Researcher: A binder for this site has to cover exposed hydrophobic side chains on helices and loops while accommodating the charged residues around them. The target is a DNA-binding transcriptional regulator with an XRE-family HTH domain, from Tissierellia, and the sequence may be just one domain of it.

The target sequence is: MEKIKLGQTIKKYRIKKGITIRELSQTTSISTGFIGDIEANRSRPSYENLVKLVQALDIPIEDIFTTNK

The starting minibinder, of 89 residues, is: SPYDFYAFADKEKGLVFLASVKEDGTVGILGPSKSGKKIVAYNSNQAAKEFLKENGYKNPDAALRRIARIYLDAVKNKAEDVVFEIDDQ

Predicted starting complex, target first:
Amino acid sequence: MEKIKLGQTIKKYRIKKGITIRELSQTTSISTGFIGDIEANRSRPSYENLVKLVQALDIPIEDIFTTNK
Amino acid sequence: SPYDFYAFADKEKGLVFLASVKEDGTVGILGPSKSGKKIVAYNSNQAAKEFLKENGYKNPDAALRRIARIYLDAVKNKAEDVVFEIDDQ
């Protein structure tokens, strides 16, 4: 359950949109290294960076996290 | 582990969103657009209240204050991947 991480969702939608980490970095102003760390679940994005990523990738809110309540 | 945002759910309204509180007390909400097709950032207290009102909250000021309090308690307690329940009361 907690093994599905935010980074995997971000990567899924980046690949679905057909863009590279470099292109996402240019759109969001987040460094390529940090995007790589986020997608690998080595680092958690700040709220500000999450906003940029979600909007750039059109990620549905439900896919950012799963709620049972 | 969470650092500066948490998830909130209103089960009755079927609403899920993220919220964060800045050092100046401003609440930011990342949630569905009015159509539900896009994700929108509501990054002022007025915008966050409008989001709550558009999603059926009759008391958006009170709800926003509760969201901020839950967020601040969660940060203090170092809460992890928890979805907090919220309602229009």
């Amino acid at each position: 359950m907690e093994k599905i991480k935010l980074g995997q969702t971000i990567k899924k939608y980046r690949i679905k949109k057909g863009i590279t980490i470099r292109e996402l970095s240019q759109t969001t102003s987040i460094s390529t290294g940090f995007i790589g760390d986020i997608e690998a679940n080595r680092s958690r994005p700040s709220y500000e960076n999450l906003v940029k990523l979600v909007q750039a990738l059109d990620i549905p809110i439900e896919d950012i996290f799963t709620t049972n309540k | 582990s969470p650092y500066d945002f948490y998830a909130f759910a209103d089960k009755e309204k079927g609403l899920v969103f993220l919220a964060s509180v800045k050092e100046d007390g401003t609440v930011g909400i990342l949630g569905p657009s009015k159509s539900g097709k896009k994700i929108v950032a509501y990054n002022s207290n007025q915008a966050a209240k409008e989001f709550l009102k558009e999603n059926g909250y009759k008391n958006p000021d009170a709800a926003l204050r509760r969201i901020a309090r839950i967020y601040l308690d969660a940060v203090k307690n170092k809460a992890e991947d928890v979805v907090f329940e919220i309602d229009d009361q």

Modeller: Every structure and outcome here is computed rather than measured, so anything said about binding is a prediction. Each candidate carries substitutions in the binder and is compared with the reference, the best design so far.

Researcher: What happens with arginine in place of Ala9 and glutamate in place of Gly28, on strands 1 and 3?

Modeller: This candidate comes out ahead in the prediction and becomes the reference. Ala9 has no stable contact, whereas arginine forms a salt bridge with target Glu2 and lies against target Phe65. Glu28 rests on target Tyr47, which glycine only grazes, though binder Asn43 loses its hydrogen bond to that tyrosine. Either longer side chain could supply the gain.

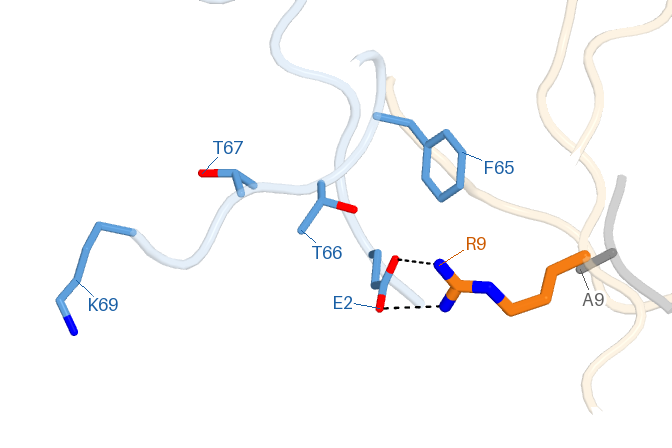
Arginine (orange, new) in place of Ala9 (gray, old), with target residues in blue, including Glu2 and Phe65. Here and below, any dashes link polar atoms that lie close in one sampled model; the description keeps to bonds found in a majority of the models.

Researcher: And glutamate in place of Tyr3 with threonine in place of Asp81, both in loops?

Modeller: The prediction is about level, so the reference stays. Both positions give up target Arg44, including Asp81's salt bridge. Glu3 instead meets target Ser46 and makes a backbone hydrogen bond with target Tyr47, while Thr81 touches target Met1. Gains and losses may cancel.

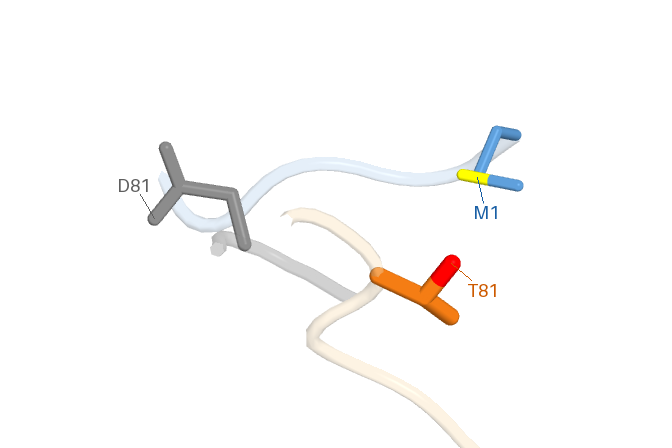
Threonine in place of Asp81 near target Met1, with the old binder laid onto the new pose.

Researcher: What about tyrosine in place of Phe5, in a loop, and glutamate in place of Asp81?

Modeller: The calculation has no real preference, and neither is kept. Like phenylalanine, tyrosine contacts target Arg44, Tyr47 and Leu50, but it misses target Leu6 and Ser46. Glu81 lacks the salt bridge to target Arg44. Retaining an aromatic ring may explain the tolerance.

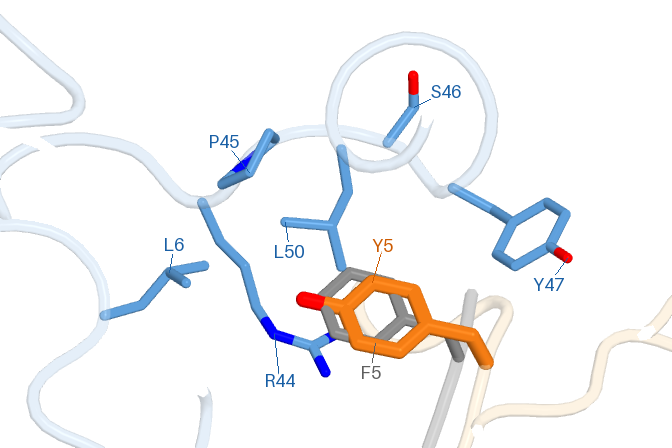
Tyrosine in place of Phe5, with target Leu6, Arg44, Tyr47 and Leu50.

Researcher: How does isoleucine in place of Leu18 fare with tyrosine in place of Leu30?

Modeller: The pair is strongly disfavored by the calculation. In the reference these leucines, on strands 2 and 3, cover target Tyr47, Leu50, Val51, Val54 and Ile61. The candidate cannot be placed reliably, so a poor fit of the reshaped side chains against this hydrophobic surface is only an inference.

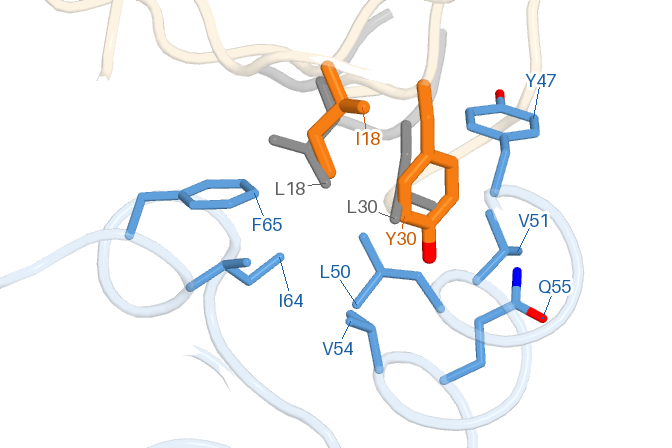
Tyrosine in place of Leu30 and isoleucine in place of Leu18, with target Tyr47, Leu50, Val54 and Phe65.

Researcher: On strand 1, what of tyrosine in place of Ala7 and leucine in place of Arg9?

Modeller: That comes out behind, with no dependable arrangement of the complex. Both original residues touch target Phe65. Tyrosine may crowd that spot, and leucine cannot form arginine's salt bridge to target Glu2, but the effects cannot be separated.

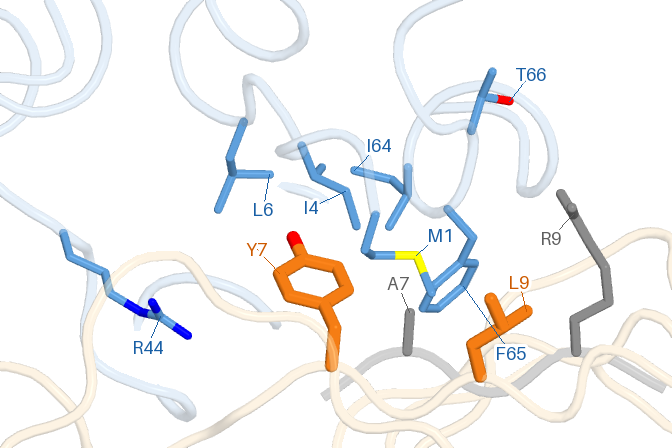
Tyrosine in place of Ala7 and leucine in place of Arg9, with target Ile4, Ile64 and Phe65.

Researcher: Then alanine in place of Ile39 and leucine in place of Phe84, on strands 4 and 5?

Modeller: The calculation strongly favors this candidate, which becomes the reference. Alanine keeps isoleucine's backbone hydrogen bond to target Gln55 and its contact with target Ile61, shedding target Val54 and Pro60. Elsewhere, binder Ala7, Arg9 and Val16 gain packing against target Ile4, Glu2 and Glu62 respectively. A smaller side chain may let the sheet settle better. Position 84 has no lasting contact either way, but could act through the binder's fold.

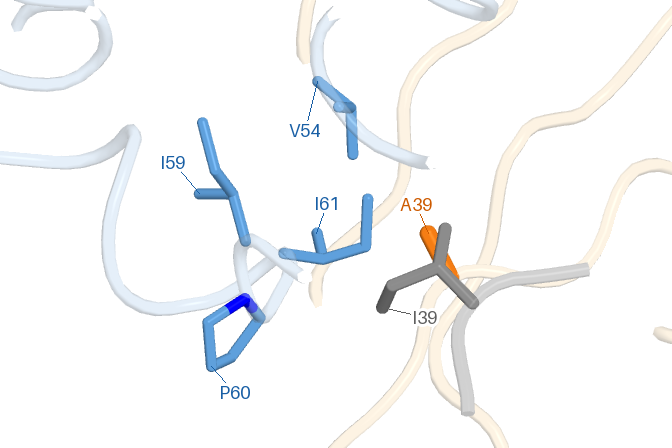
Alanine in place of Ile39, with target Val54, Pro60 and Ile61.

Researcher: What follows from glutamine in place of Tyr6 and lysine in place of Val16, on strands 1 and 2?

Modeller: They come out ahead, and both are carried forward. Lysine loses valine's contact with target Ile61, keeps target Glu62 and Phe65, and adds a salt bridge to target Glu2. A hydrocarbon stem with a positive tip plausibly suits this mixed patch. Neither residue at position 6 steadily engages the target, though an indirect contribution is possible.

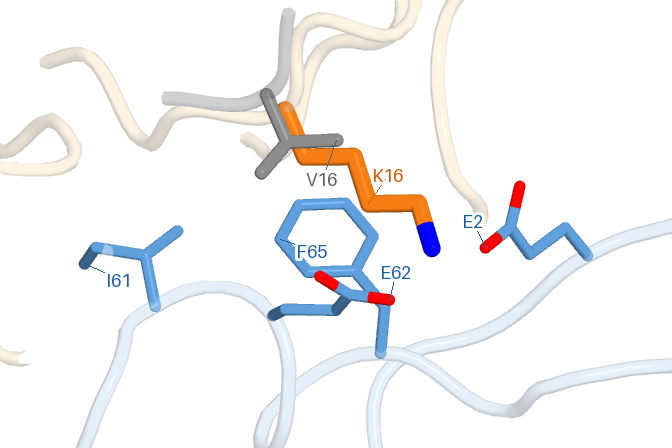
Lysine in place of Val16, with target Glu2, Ile61, Glu62 and Phe65.

Researcher: And asparagine in place of Ala41, on strand 4, with histidine in place of Val83, in a loop?

Modeller: This candidate is disfavored. Asn41 gains a hydrogen bond to target Tyr47, where alanine hardly reaches the target. But Val83 pairs its backbone with target Glu2 and nestles against target Lys3 and Phe65, while histidine only skims that region. The loss may outweigh the new bond.

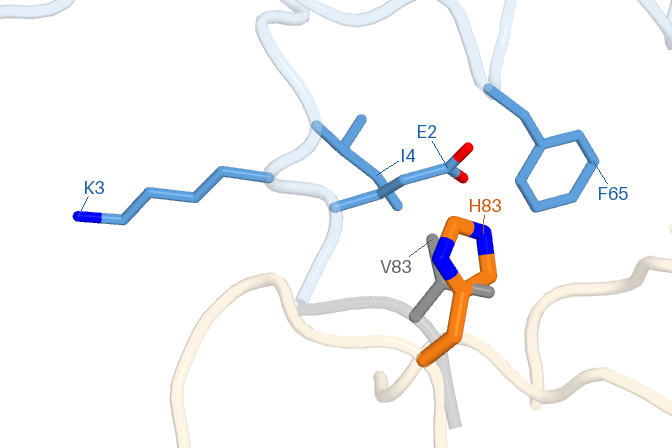
Histidine in place of Val83, with target Glu2, Lys3, Ile4 and Phe65.

Researcher: What about arginine in place of Ser1, at the binder's tip, and leucine in place of Pro32, on strand 3?

Modeller: The prediction puts it behind. Serine's faint contact with target Arg44 disappears, and leucine touches target Ile61 as proline does. The contacts do not explain the drop.

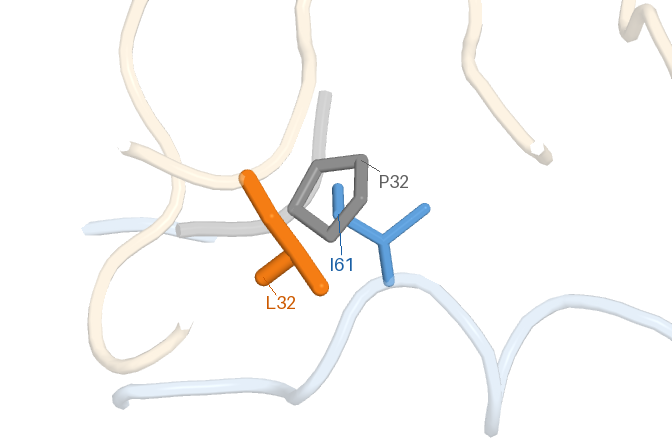
Leucine in place of Pro32, with target Ile61.

Researcher: How about isoleucine in place of Lys22, on strand 2, and phenylalanine in place of Lys37, in a loop?

Modeller: It falls far behind, and its position on the target is uncertain. Lys22 only brushes target Tyr47, and Lys37 target Asp58 and Pro60. Such marginal contacts explain little, though swapping charges for hydrophobic groups might unsettle the binder itself.

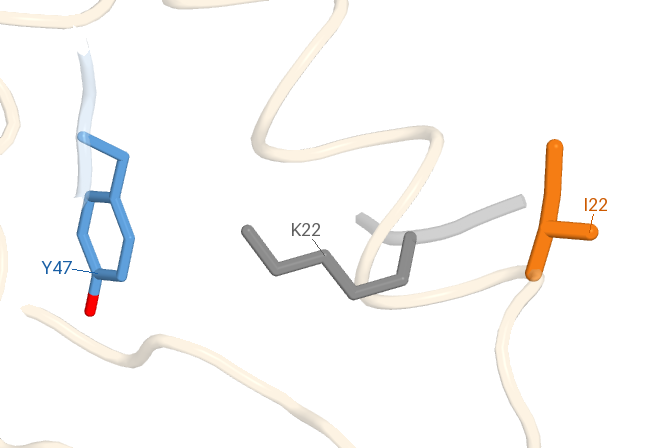
Isoleucine in place of Lys22 near target Tyr47, with the candidate laid onto the reference pose.

Researcher: And valine in place of Asp4, in the opening loop, with asparagine in place of Arg9?

Modeller: The calculation disfavors them. Valine loses aspartate's contact with target Ser46. Asparagine, short and neutral, scarcely reaches target Glu2, so arginine's salt bridge goes. That fits a preference for a long positive residue at position 9, without isolating it.

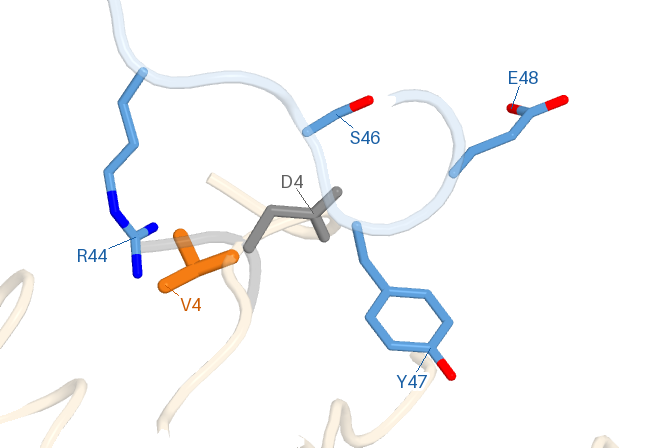
Valine in place of Asp4, with target Arg44, Ser46 and Tyr47.

Researcher: What does glutamate in place of Phe5 do alongside serine in place of Ala39?

Modeller: That candidate is strongly disfavored, and the binder shifts. Glu5 forms a salt bridge with target Arg44 but loses the ring's contacts with target Leu6, Pro45 and Ser46. Ser39 hydrogen-bonds to the target backbone at Ile59 and Ile61, replacing alanine's bond to target Gln55. Binder Arg9 and Lys16 lose their bridges to target Glu2, and the new polar contacts apparently cannot compensate.

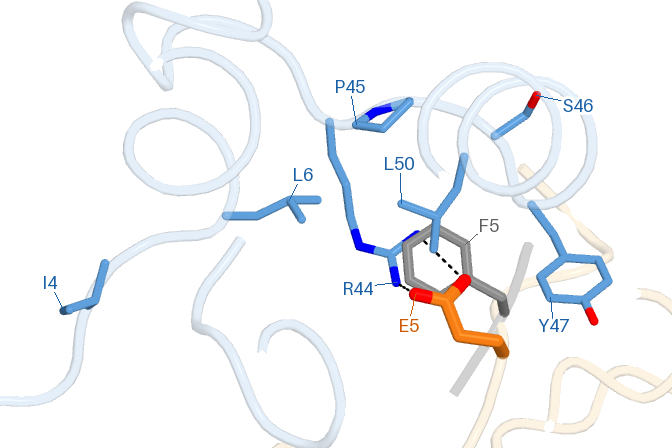
Glutamate in place of Phe5, with target Leu6, Arg44, Tyr47 and Leu50.

Researcher: What of glutamate in place of Arg9 and proline in place of Val82, a loop residue?

Modeller: They come out far behind. Position 9 lets go of target Glu2, and position 82 of target Met1. Glutamate probably repels target Glu2, while proline may distort the loop, since binder Glu80 and Asp81 also lose packing.

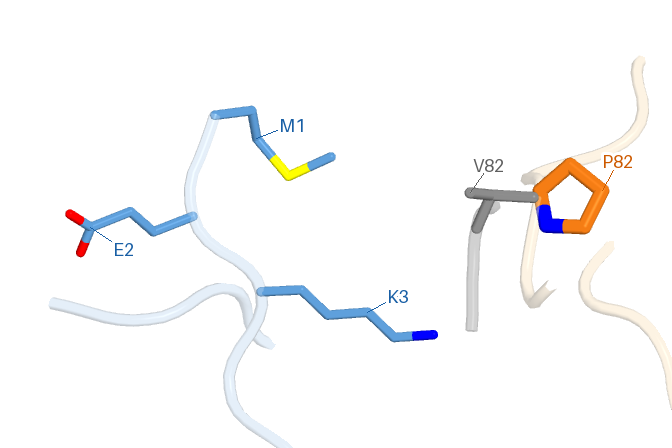
Proline in place of Val82, with target Met1, Glu2 and Lys3.

Researcher: And leucine in place of Phe5 with asparagine in place of Val83?

Modeller: The calculation disfavors this by a wide margin. Of phenylalanine's partners, leucine retains only target Tyr47 and Leu50. Asparagine loses valine's packing and its backbone bond to target Glu2, and the salt bridges to that glutamate vanish too. Hydrophobicity alone may not suffice at position 5, although Asn83 could be responsible.

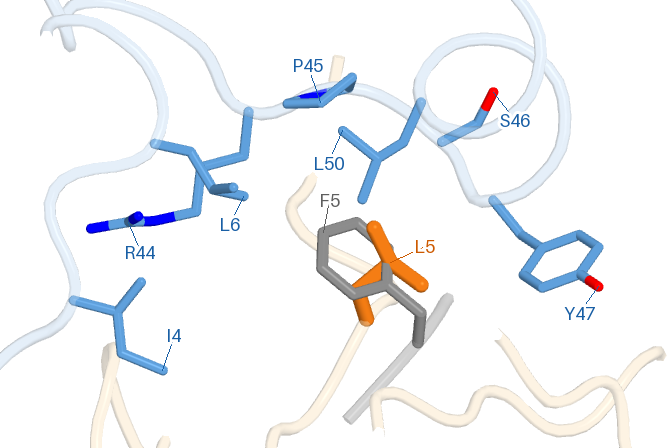
Leucine in place of Phe5, with target Leu6, Arg44, Tyr47 and Leu50.

Researcher: What if there is glutamate in place of both Val82 and Val83?

Modeller: It lands far behind in the prediction. Glu82 still touches target Met1, but Glu83 loses the backbone pairing with target Glu2 and merely grazes target Phe65. Negative charge seems ill suited beside an acidic residue and an aromatic ring.

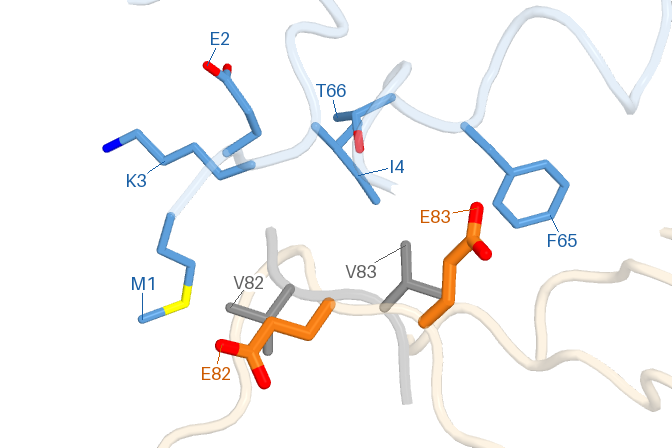
Glutamate in place of Val82 and Val83, with target Met1, Glu2, Lys3 and Phe65.

Researcher: How about threonine in place of Ser20, on strand 2, and tyrosine in place of Asn55, on helix 1?

Modeller: The outcome is essentially unchanged, and the reference stands. Threonine meets target Tyr47 as serine does, and binder position 55 has no stable contact in either form. Binder Pro32 loses target Ile61 at no evident net cost.

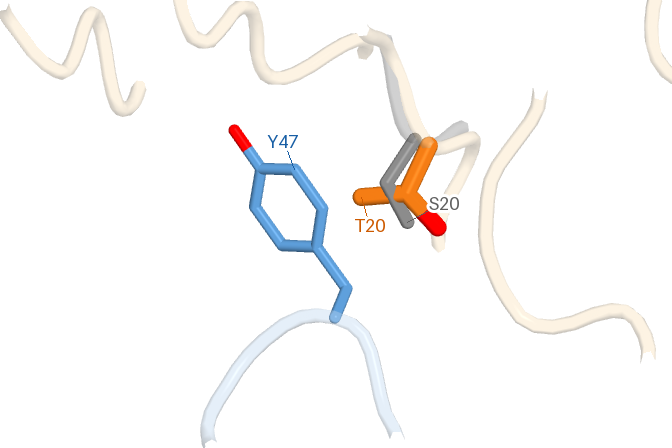
Threonine in place of Ser20, with target Tyr47.

Researcher: And leucine in place of Pro2, in the opening loop, with tryptophan in place of Leu18?

Modeller: That pair comes out behind. Position 2 loses a glancing contact with target Arg44. Tryptophan keeps leucine's partners, target Leu50 and Phe65, and adds target Ile4, Leu6 and Ile64. However, binder Lys16 loses its salt bridge and binder Asp81 its packing against target Ile4, so the bulk may displace useful neighbors.

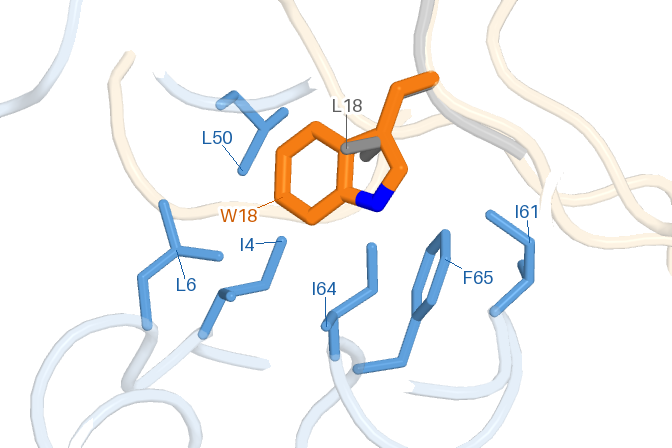
Tryptophan in place of Leu18, with target Ile4, Leu6, Leu50, Ile64 and Phe65.

Researcher: What happens with tyrosine in place of Lys16 and lysine in place of Ala39?

Modeller: It is disfavored by the calculation. Tyrosine lies against target Ile61 and Glu62, giving up target Phe65 and the bridge to target Glu2. Lys39 keeps alanine's contacts, adding target Val54 and a salt bridge with target Asp58, while binder Phe5 loses target Leu6 and Pro45. A salt bridge in one place seemingly need not repay losses in another.

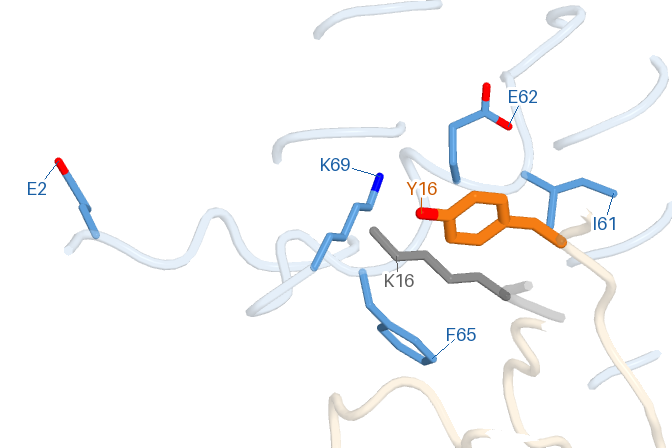
Tyrosine in place of Lys16, with target Glu2, Ile61, Glu62 and Phe65.

Researcher: Which design is best overall?

Modeller: It is the one carrying Gln6, Arg9, Lys16, Glu28, Ala39 and Leu84. It comes out far ahead of the start, with a confidently predicted interface.

Its sequence is: SPYDFQAFRDKEKGLKFLASVKEDGTVEILGPSKSGKKAVAYNSNQAAKEFLKENGYKNPDAALRRIARIYLDAVKNKAEDVVLEIDDQ

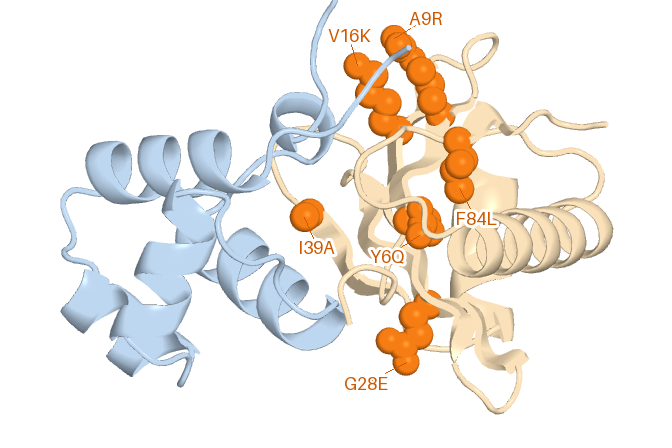
The whole final complex, with the target pale blue, the binder pale orange and side chains that differ from the start as orange spheres.

Researcher: So what does this target want from a binder?

Modeller: The substitutions come in pairs, so preferences at single positions are inferences. The predictions favor an aromatic ring at binder position 5, against target Arg44, Tyr47 and Leu50, and leucines at 18 and 30 over the hydrophobic surface. They favor long positive side chains at 9 and 16, within reach of target Glu2, and small ones at 7 and 39. Binder Ser20 and Glu28 add cover for target Tyr47. Binder Asp81 and Val83 pair their backbones with target Ile4 and Glu2, and compact, nonpolar valine appears to suit position 83.

The predictions argue against negative charge at binder positions 5 and 9, polar residues at 83, proline at 82, large rings at 7, 18 or 30, and replacing both Lys22 and Lys37 with hydrophobic residues. Above all, they favor keeping the hydrophobic cover, the backbone pairing and the salt bridges to target Glu2 together over adding contacts that disturb them.